# Side-chain replacements in a nanobody against a secreted protein

Target, a secreted protein: MTTTPPVGVYAVDTRSGRVGIVMGHEGPYVQMRPFGGGREWDAEPGDVRHATPSERLSAATAYTNARSRGEVP

Starting nanobody, numbered sequentially: QVQLQESGGGLVQAGGSLRLSCVASGRISEDDTMVWFRQAPGKERKFVAAILEGATLYAESVKGRFTISRDNAKNTVHLQMNSLKPEDTAVYYCHSINLYLGRDYWGKGTQVTVSS

Computed backbone of the complex, before any changes:
């Protein structure tokens, strides 16, 4: 199966290297949300893959560190 | 609601070891990221270690000395702290975060004091 990751899972946009949560498959793109919320971005379906636990952990840790320094809510 | 309770802190001589525990009293998803932070007096809270589904990540200052682990059956996360240094002195906080569900929780902290 070559399907893109479903809504609600952590995924990587392989063009940018960004980790996010799949929010939707609207139109020709996959809607991705960054850790901690904020502005969603569109990714090409062929550029989206499941994030590994290590990638999810690294992204969550980066967000949590920023939060502890008052840089995000 | 989830409540996090840390334990295992105390006073220890440099070079010694402590094992911290964080027990969750509610339901925690295995998809939650569990994190240890520490805060020295007058300083910002700093990342120590994190675990998600067996993957672990450590602050550079503790790599090789601290080990994070998780016992899902007991809803418990541990931090094994070896080769302790006075600079490890801090209040250690347990933190649970699941950004998809919009949930995060903090423990009340446990004091670790390392004497030289």

All structures and binding effects here were predicted by computation, and none were measured.

## Mutant 1: L57Y, I97T, L99I

This mutant underperformed the starting design in silico. Originally, the binder's CDR2 residue L57 lay against target L57 and T61, while in CDR3, I97 met target Y63 and L99 met F35, G36 and Y63. The mutant could not be placed reliably, leaving its new contacts unknown.

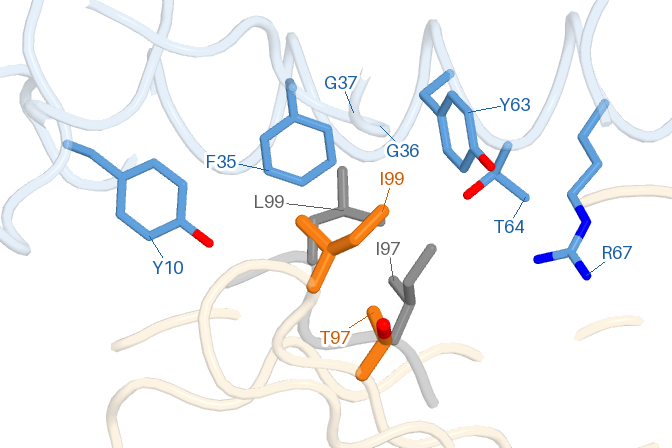
L99I and I97T near target F35, G36 and Y63, with old side chains gray, new ones orange and target residues blue. Dashes in these pictures mark polar contacts in a single prediction; the discussion ignores those that don't recur across predictions.

## Mutant 2: L52I, L57I, Y100F

The predicted effect was negative. Binder L52 and L57 had flanked target L57, and Y100 had rested against target G8 and I21. No dependable complex emerged. Isoleucine branches closer to the backbone than leucine, which may have spoiled the CDR2 fit.

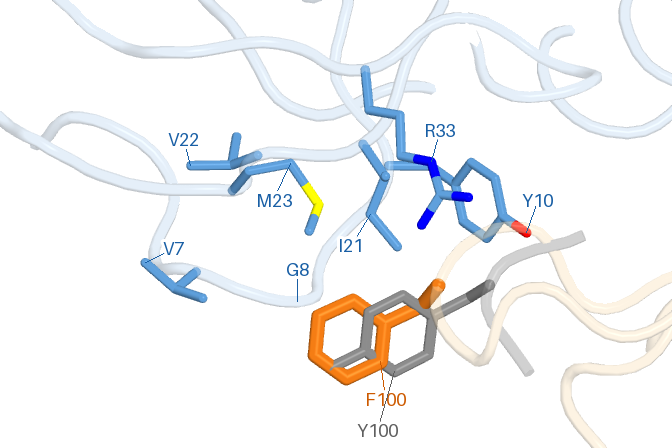
Y100F near target G8, Y10 and I21.

## Mutant 3: I51L, E53L, L57Y

These CDR2 replacements were predicted to weaken binding. Binder I51 had only grazed the target, but E53 had formed a salt bridge with target R56, which leucine cannot make. With the pose uncertain, that loss could not be separated from the added bulk at binder position 57.

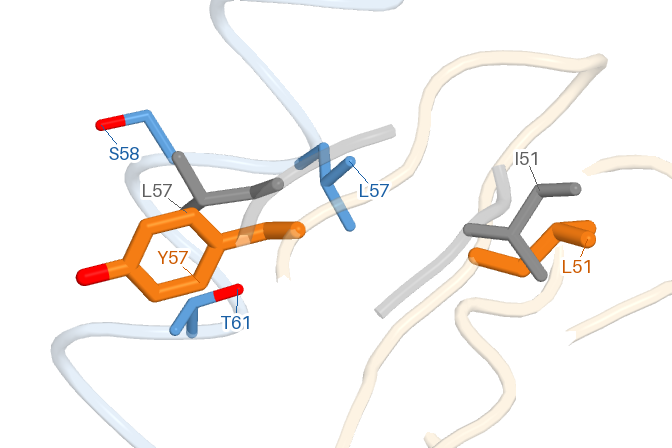
L57Y and I51L beside target L57 and T61.

## Mutant 4: L99F, L101G, D104T

This CDR3 mutant outperformed the starting design by a wide margin in silico and became the incumbent. Binder position 99 left target F35, G36 and Y63 to lie against Y10 and I21, hydrogen-bonding to Y10 through the backbone. G101 brushed the target where leucine had made no steady contact, and T104 gave up the salt bridge to target R67.

Nearby, binder I97 traded target Y63 for F35 and A60, and Y100 gained a backbone-to-backbone hydrogen bond with target G36. Glycine's flexibility may have let the loop resettle around the new ring, though no replacement was tested alone.

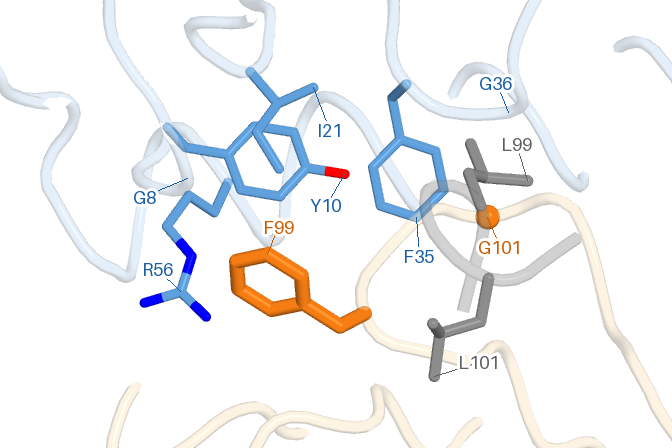
L99F and L101G near target Y10, I21 and G36, with the old binder laid onto the new pose.

## Mutant 5: N98K, F99I

Here the predicted effect was strongly negative, and no credible pose was found. Binder N98 had only skimmed target F35, whereas F99 had covered target Y10 and I21. Isoleucine may have been a poor substitute for the flat ring, although the new lysine could also have interfered.

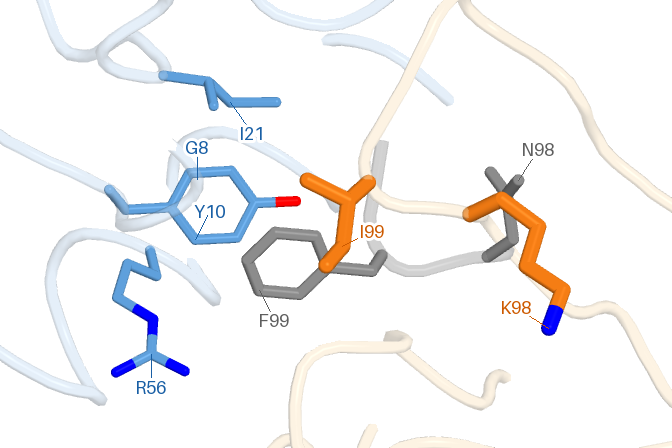
F99I and N98K near target Y10 and I21.

## Mutant 6: D31S, T56S, G101F

The mutant fell far short of the incumbent in silico. All three binder positions had made only light contact: D31 in CDR1 with target R56, T56 with target L57, and G101 around target F35 and G36. Phenylalanine may have crowded that loop, but the model was too uncertain to tell.

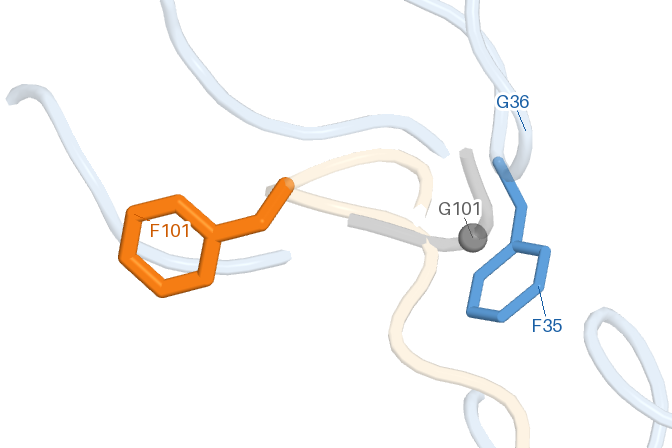
G101F beside target F35 and G36, with the variant laid onto the earlier design's pose.

## Mutant 7: L57F, I97F, G101M

Binding was predicted to weaken sharply. Every replacement added bulk, including where binder I97 had nestled among target F35, A60 and T64. No reliable arrangement resulted, plausibly because the interface lacked room for these larger hydrophobic groups.

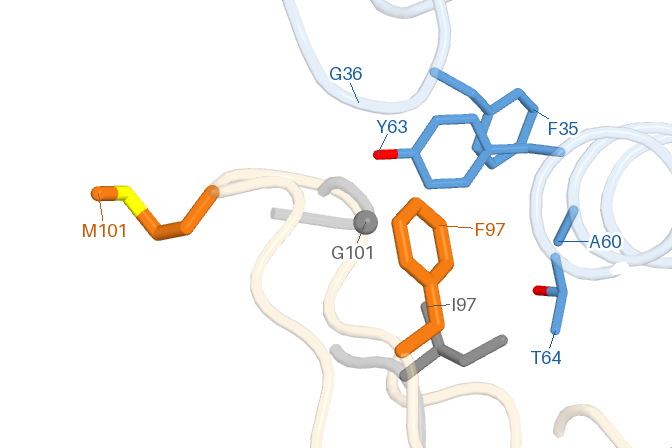
I97F and G101M near target F35, G36, A60 and T64.

## Mutant 8: A55G, T56S

These two small replacements had a large negative predicted effect, leaving no trustworthy pose. Each removed a methyl group from CDR2. Binder A55 had sat against target P53 and S54, while T56 was peripheral, so losing the alanine contact or loosening the loop seemed plausible causes.

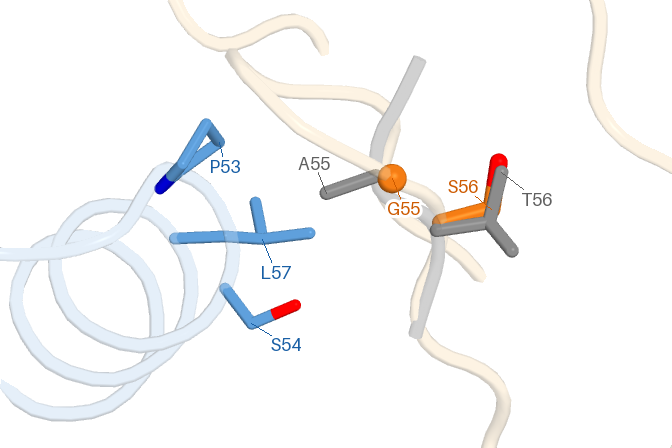
A55G and T56S near target P53, S54 and L57, with the variant laid onto the earlier design's pose.

## Mutant 9: T33Y, L52E, L57M

This combination underperformed badly in silico and could not be positioned with confidence. Binder T33 had faced the small target A60, where tyrosine may not have fitted. Glutamate at binder position 52 could in principle pair with target R56, but it replaced a leucine that also covered the nonpolar target L57.

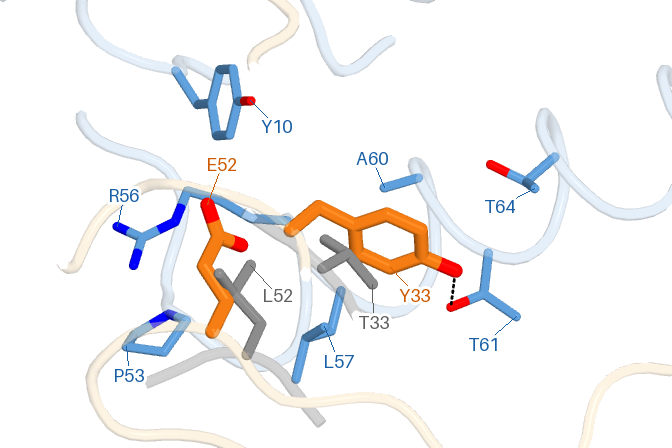
T33Y and L52E near target R56, L57 and A60.

## Mutant 10: I97L, F99Y

The predicted effect was positive, and this mutant became the incumbent. Binder Y99 kept phenylalanine's contacts with target Y10 and I21 and added a hydrogen bond to the backbone of target G8, as its new hydroxyl allowed. Binder L97 retained target F35 and T64 while exchanging A60 for Y63. Either change could have supplied the gain.

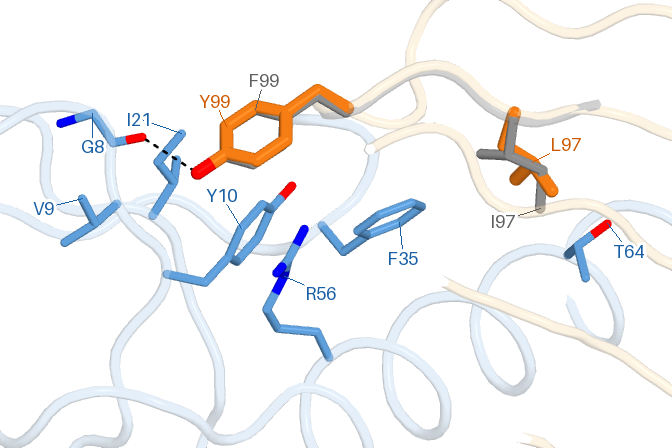
F99Y and I97L near target G8, Y10, F35 and T64.

## Mutant 11: T33Q, E53S, G102I

Predicted to strengthen binding, these replacements were carried forward as the new incumbent. Binder Q33 stayed against target A60, and its longer, polar side chain hydrogen-bonded to T61 and T64. Binder S53 surrendered the salt bridge to target R56 and settled against P53. I102 leaned on target R33, whose long aliphatic stem suits a nonpolar partner, whereas glycine had only grazed G36.

Elsewhere, binder H95 traded its hydrogen bond to target T64 for simple packing, and Y99 lost target I21. The gains apparently outweighed these losses.

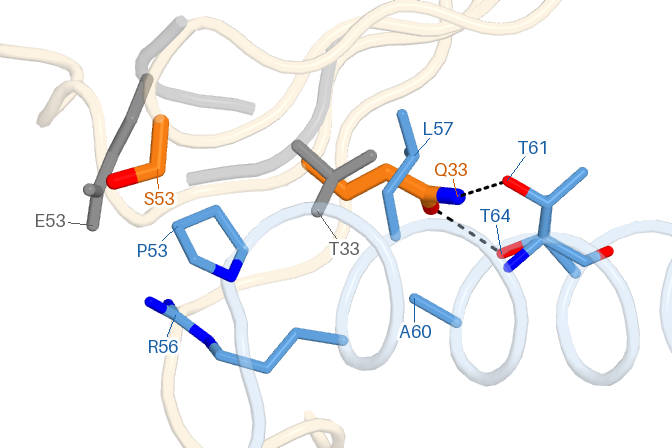
T33Q and E53S near target P53, R56, T61 and T64.

## Mutant 12: D31E, Y100F

The predicted effect was essentially neutral, so the incumbent stayed. Binder E31 preserved the salt bridge that D31 was making with target R56 and added a backbone hydrogen bond. F100 lost contact with target I21 but kept the backbone hydrogen bonds to Y10 and R33, suggesting that the hydroxyl mattered little here, unless opposing effects cancelled.

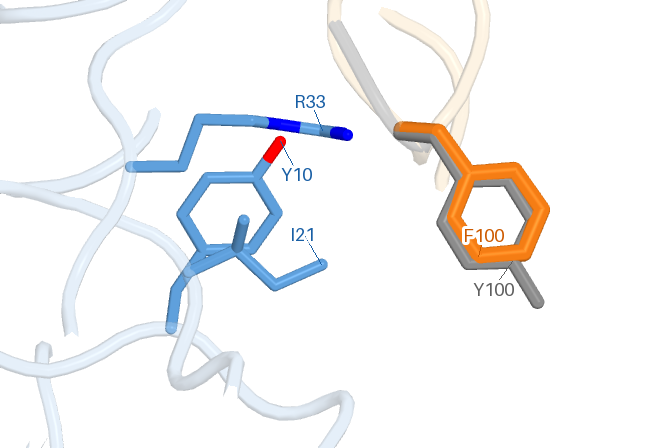
Y100F near target Y10, I21 and R33.

## Mutant 13: Y99H, Y100F, I102T

This mutant underperformed the incumbent in silico. Binder H99 still lay against target Y10 but lost the hydrogen bond to G8. F100 lost target I21 and its bond to Y10, and the smaller T102 only brushed target R33. Since Y100F had been tolerated in mutant 12, positions 99 and 102 were the likelier causes.

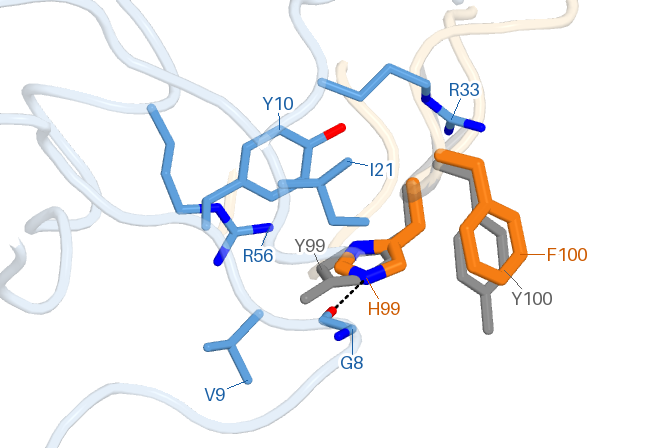
Y99H and Y100F near target G8, Y10, I21 and R33.

## Mutant 14: A55S, H95T

The pair was predicted to weaken binding greatly. Binder S55 only skimmed target P53, S54 and L57, where alanine had fitted closely, and neighboring S53 lost target P53. In CDR3, the shorter T95 hardly reached target T64. New contacts elsewhere did not compensate. As in mutant 8, the result suggested that position 55 preferred a small nonpolar group.

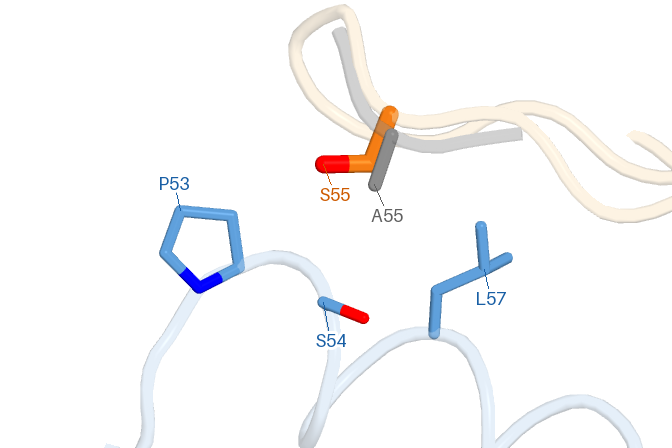
A55S beside target P53, S54 and L57.

## Mutant 15: Q33V, S53Q, I102E

A strongly negative effect was predicted. Binder V33 kept target A60 but could not hydrogen-bond to T61 or T64, and Q53 made only glancing contact with target P53 and R56. Binder E102 left target R33 and formed no salt bridge despite their opposite charges. Framework residues F37 and F47 also lost target S68 and N65, respectively.

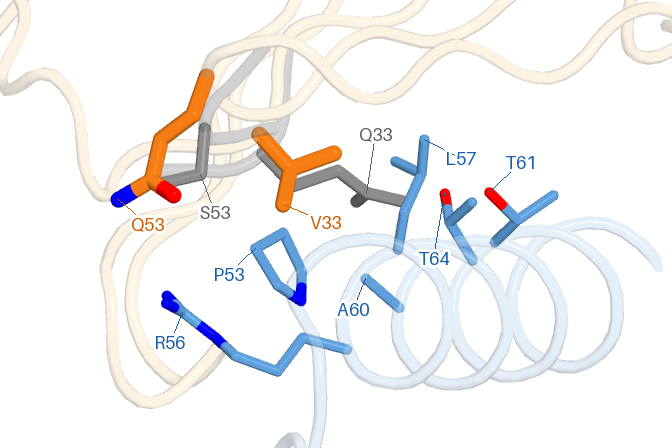
Q33V and S53Q near target P53, R56, T61 and T64.

## Mutant 16: H95W, Y100S, G101P

In silico, this mutant heavily underperformed and gave no convincing complex. Tryptophan added bulk where binder H95 had met target T64, and serine removed the ring that had touched target I21. Proline restricts the backbone and lacks an amide hydrogen, so it may have disrupted the main-chain bond between binder G101 and target G36.

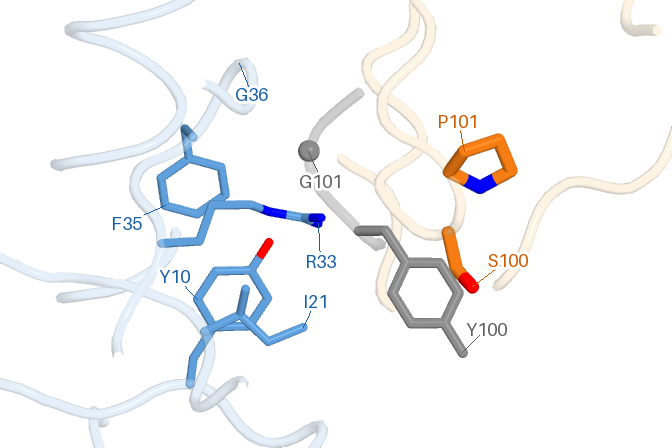
G101P and Y100S near target I21, R33 and G36, with the variant laid onto the earlier design's pose.

## What the predictions favored

Mutant 11 was the best design overall, with a confidently modelled interface and far stronger predicted binding than the start. It carried T33Q, E53S, I97L, L99Y, L101G, G102I and D104T.

Final sequence: QVQLQESGGGLVQAGGSLRLSCVASGRISEDDQMVWFRQAPGKERKFVAAILSGATLYAESVKGRFTISRDNAKNTVHLQMNSLKPEDTAVYYCHSLNYYGIRTYWGKGTQVTVSS

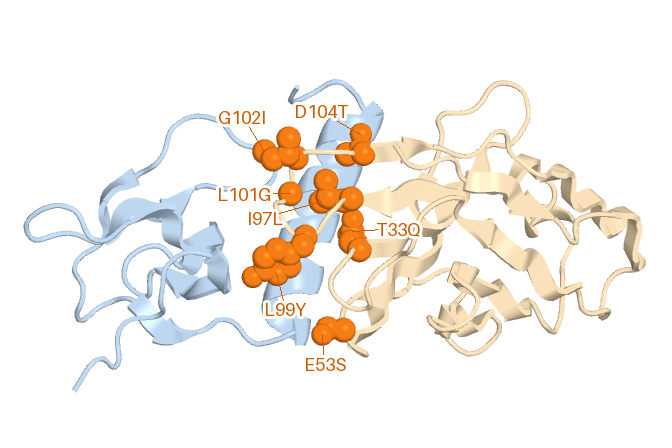
The final complex, with the target pale blue, the binder pale orange and side chains differing from the start as orange spheres.

Along the target's helical stretch from P53 to S68, the predictions favored close nonpolar fits from binder L52, A55 and L57, supported by framework F37, F47 and W106. Polar contacts complemented these: glutamine at 33 for target T61 and T64, an acid at 31 for R56, and threonine at 104, which ultimately hydrogen-bonded to R67. The original salt bridges from binder positions 53 and 104 were dispensable.

On the target's strands and loop, the predictions favored tyrosine at binder position 99 for G8 and Y10, an aromatic at 100, glycine at 101 beside G36, leucine at 97 for F35 and Y63, and isoleucine at 102 for R33.

Because replacements always came in groups, the cautions are tentative. The predictions argued against replacing binder A55, H95 or L57, putting isoleucine at 99, placing large side chains or proline at 101, and adding acids merely because a target arginine lay nearby.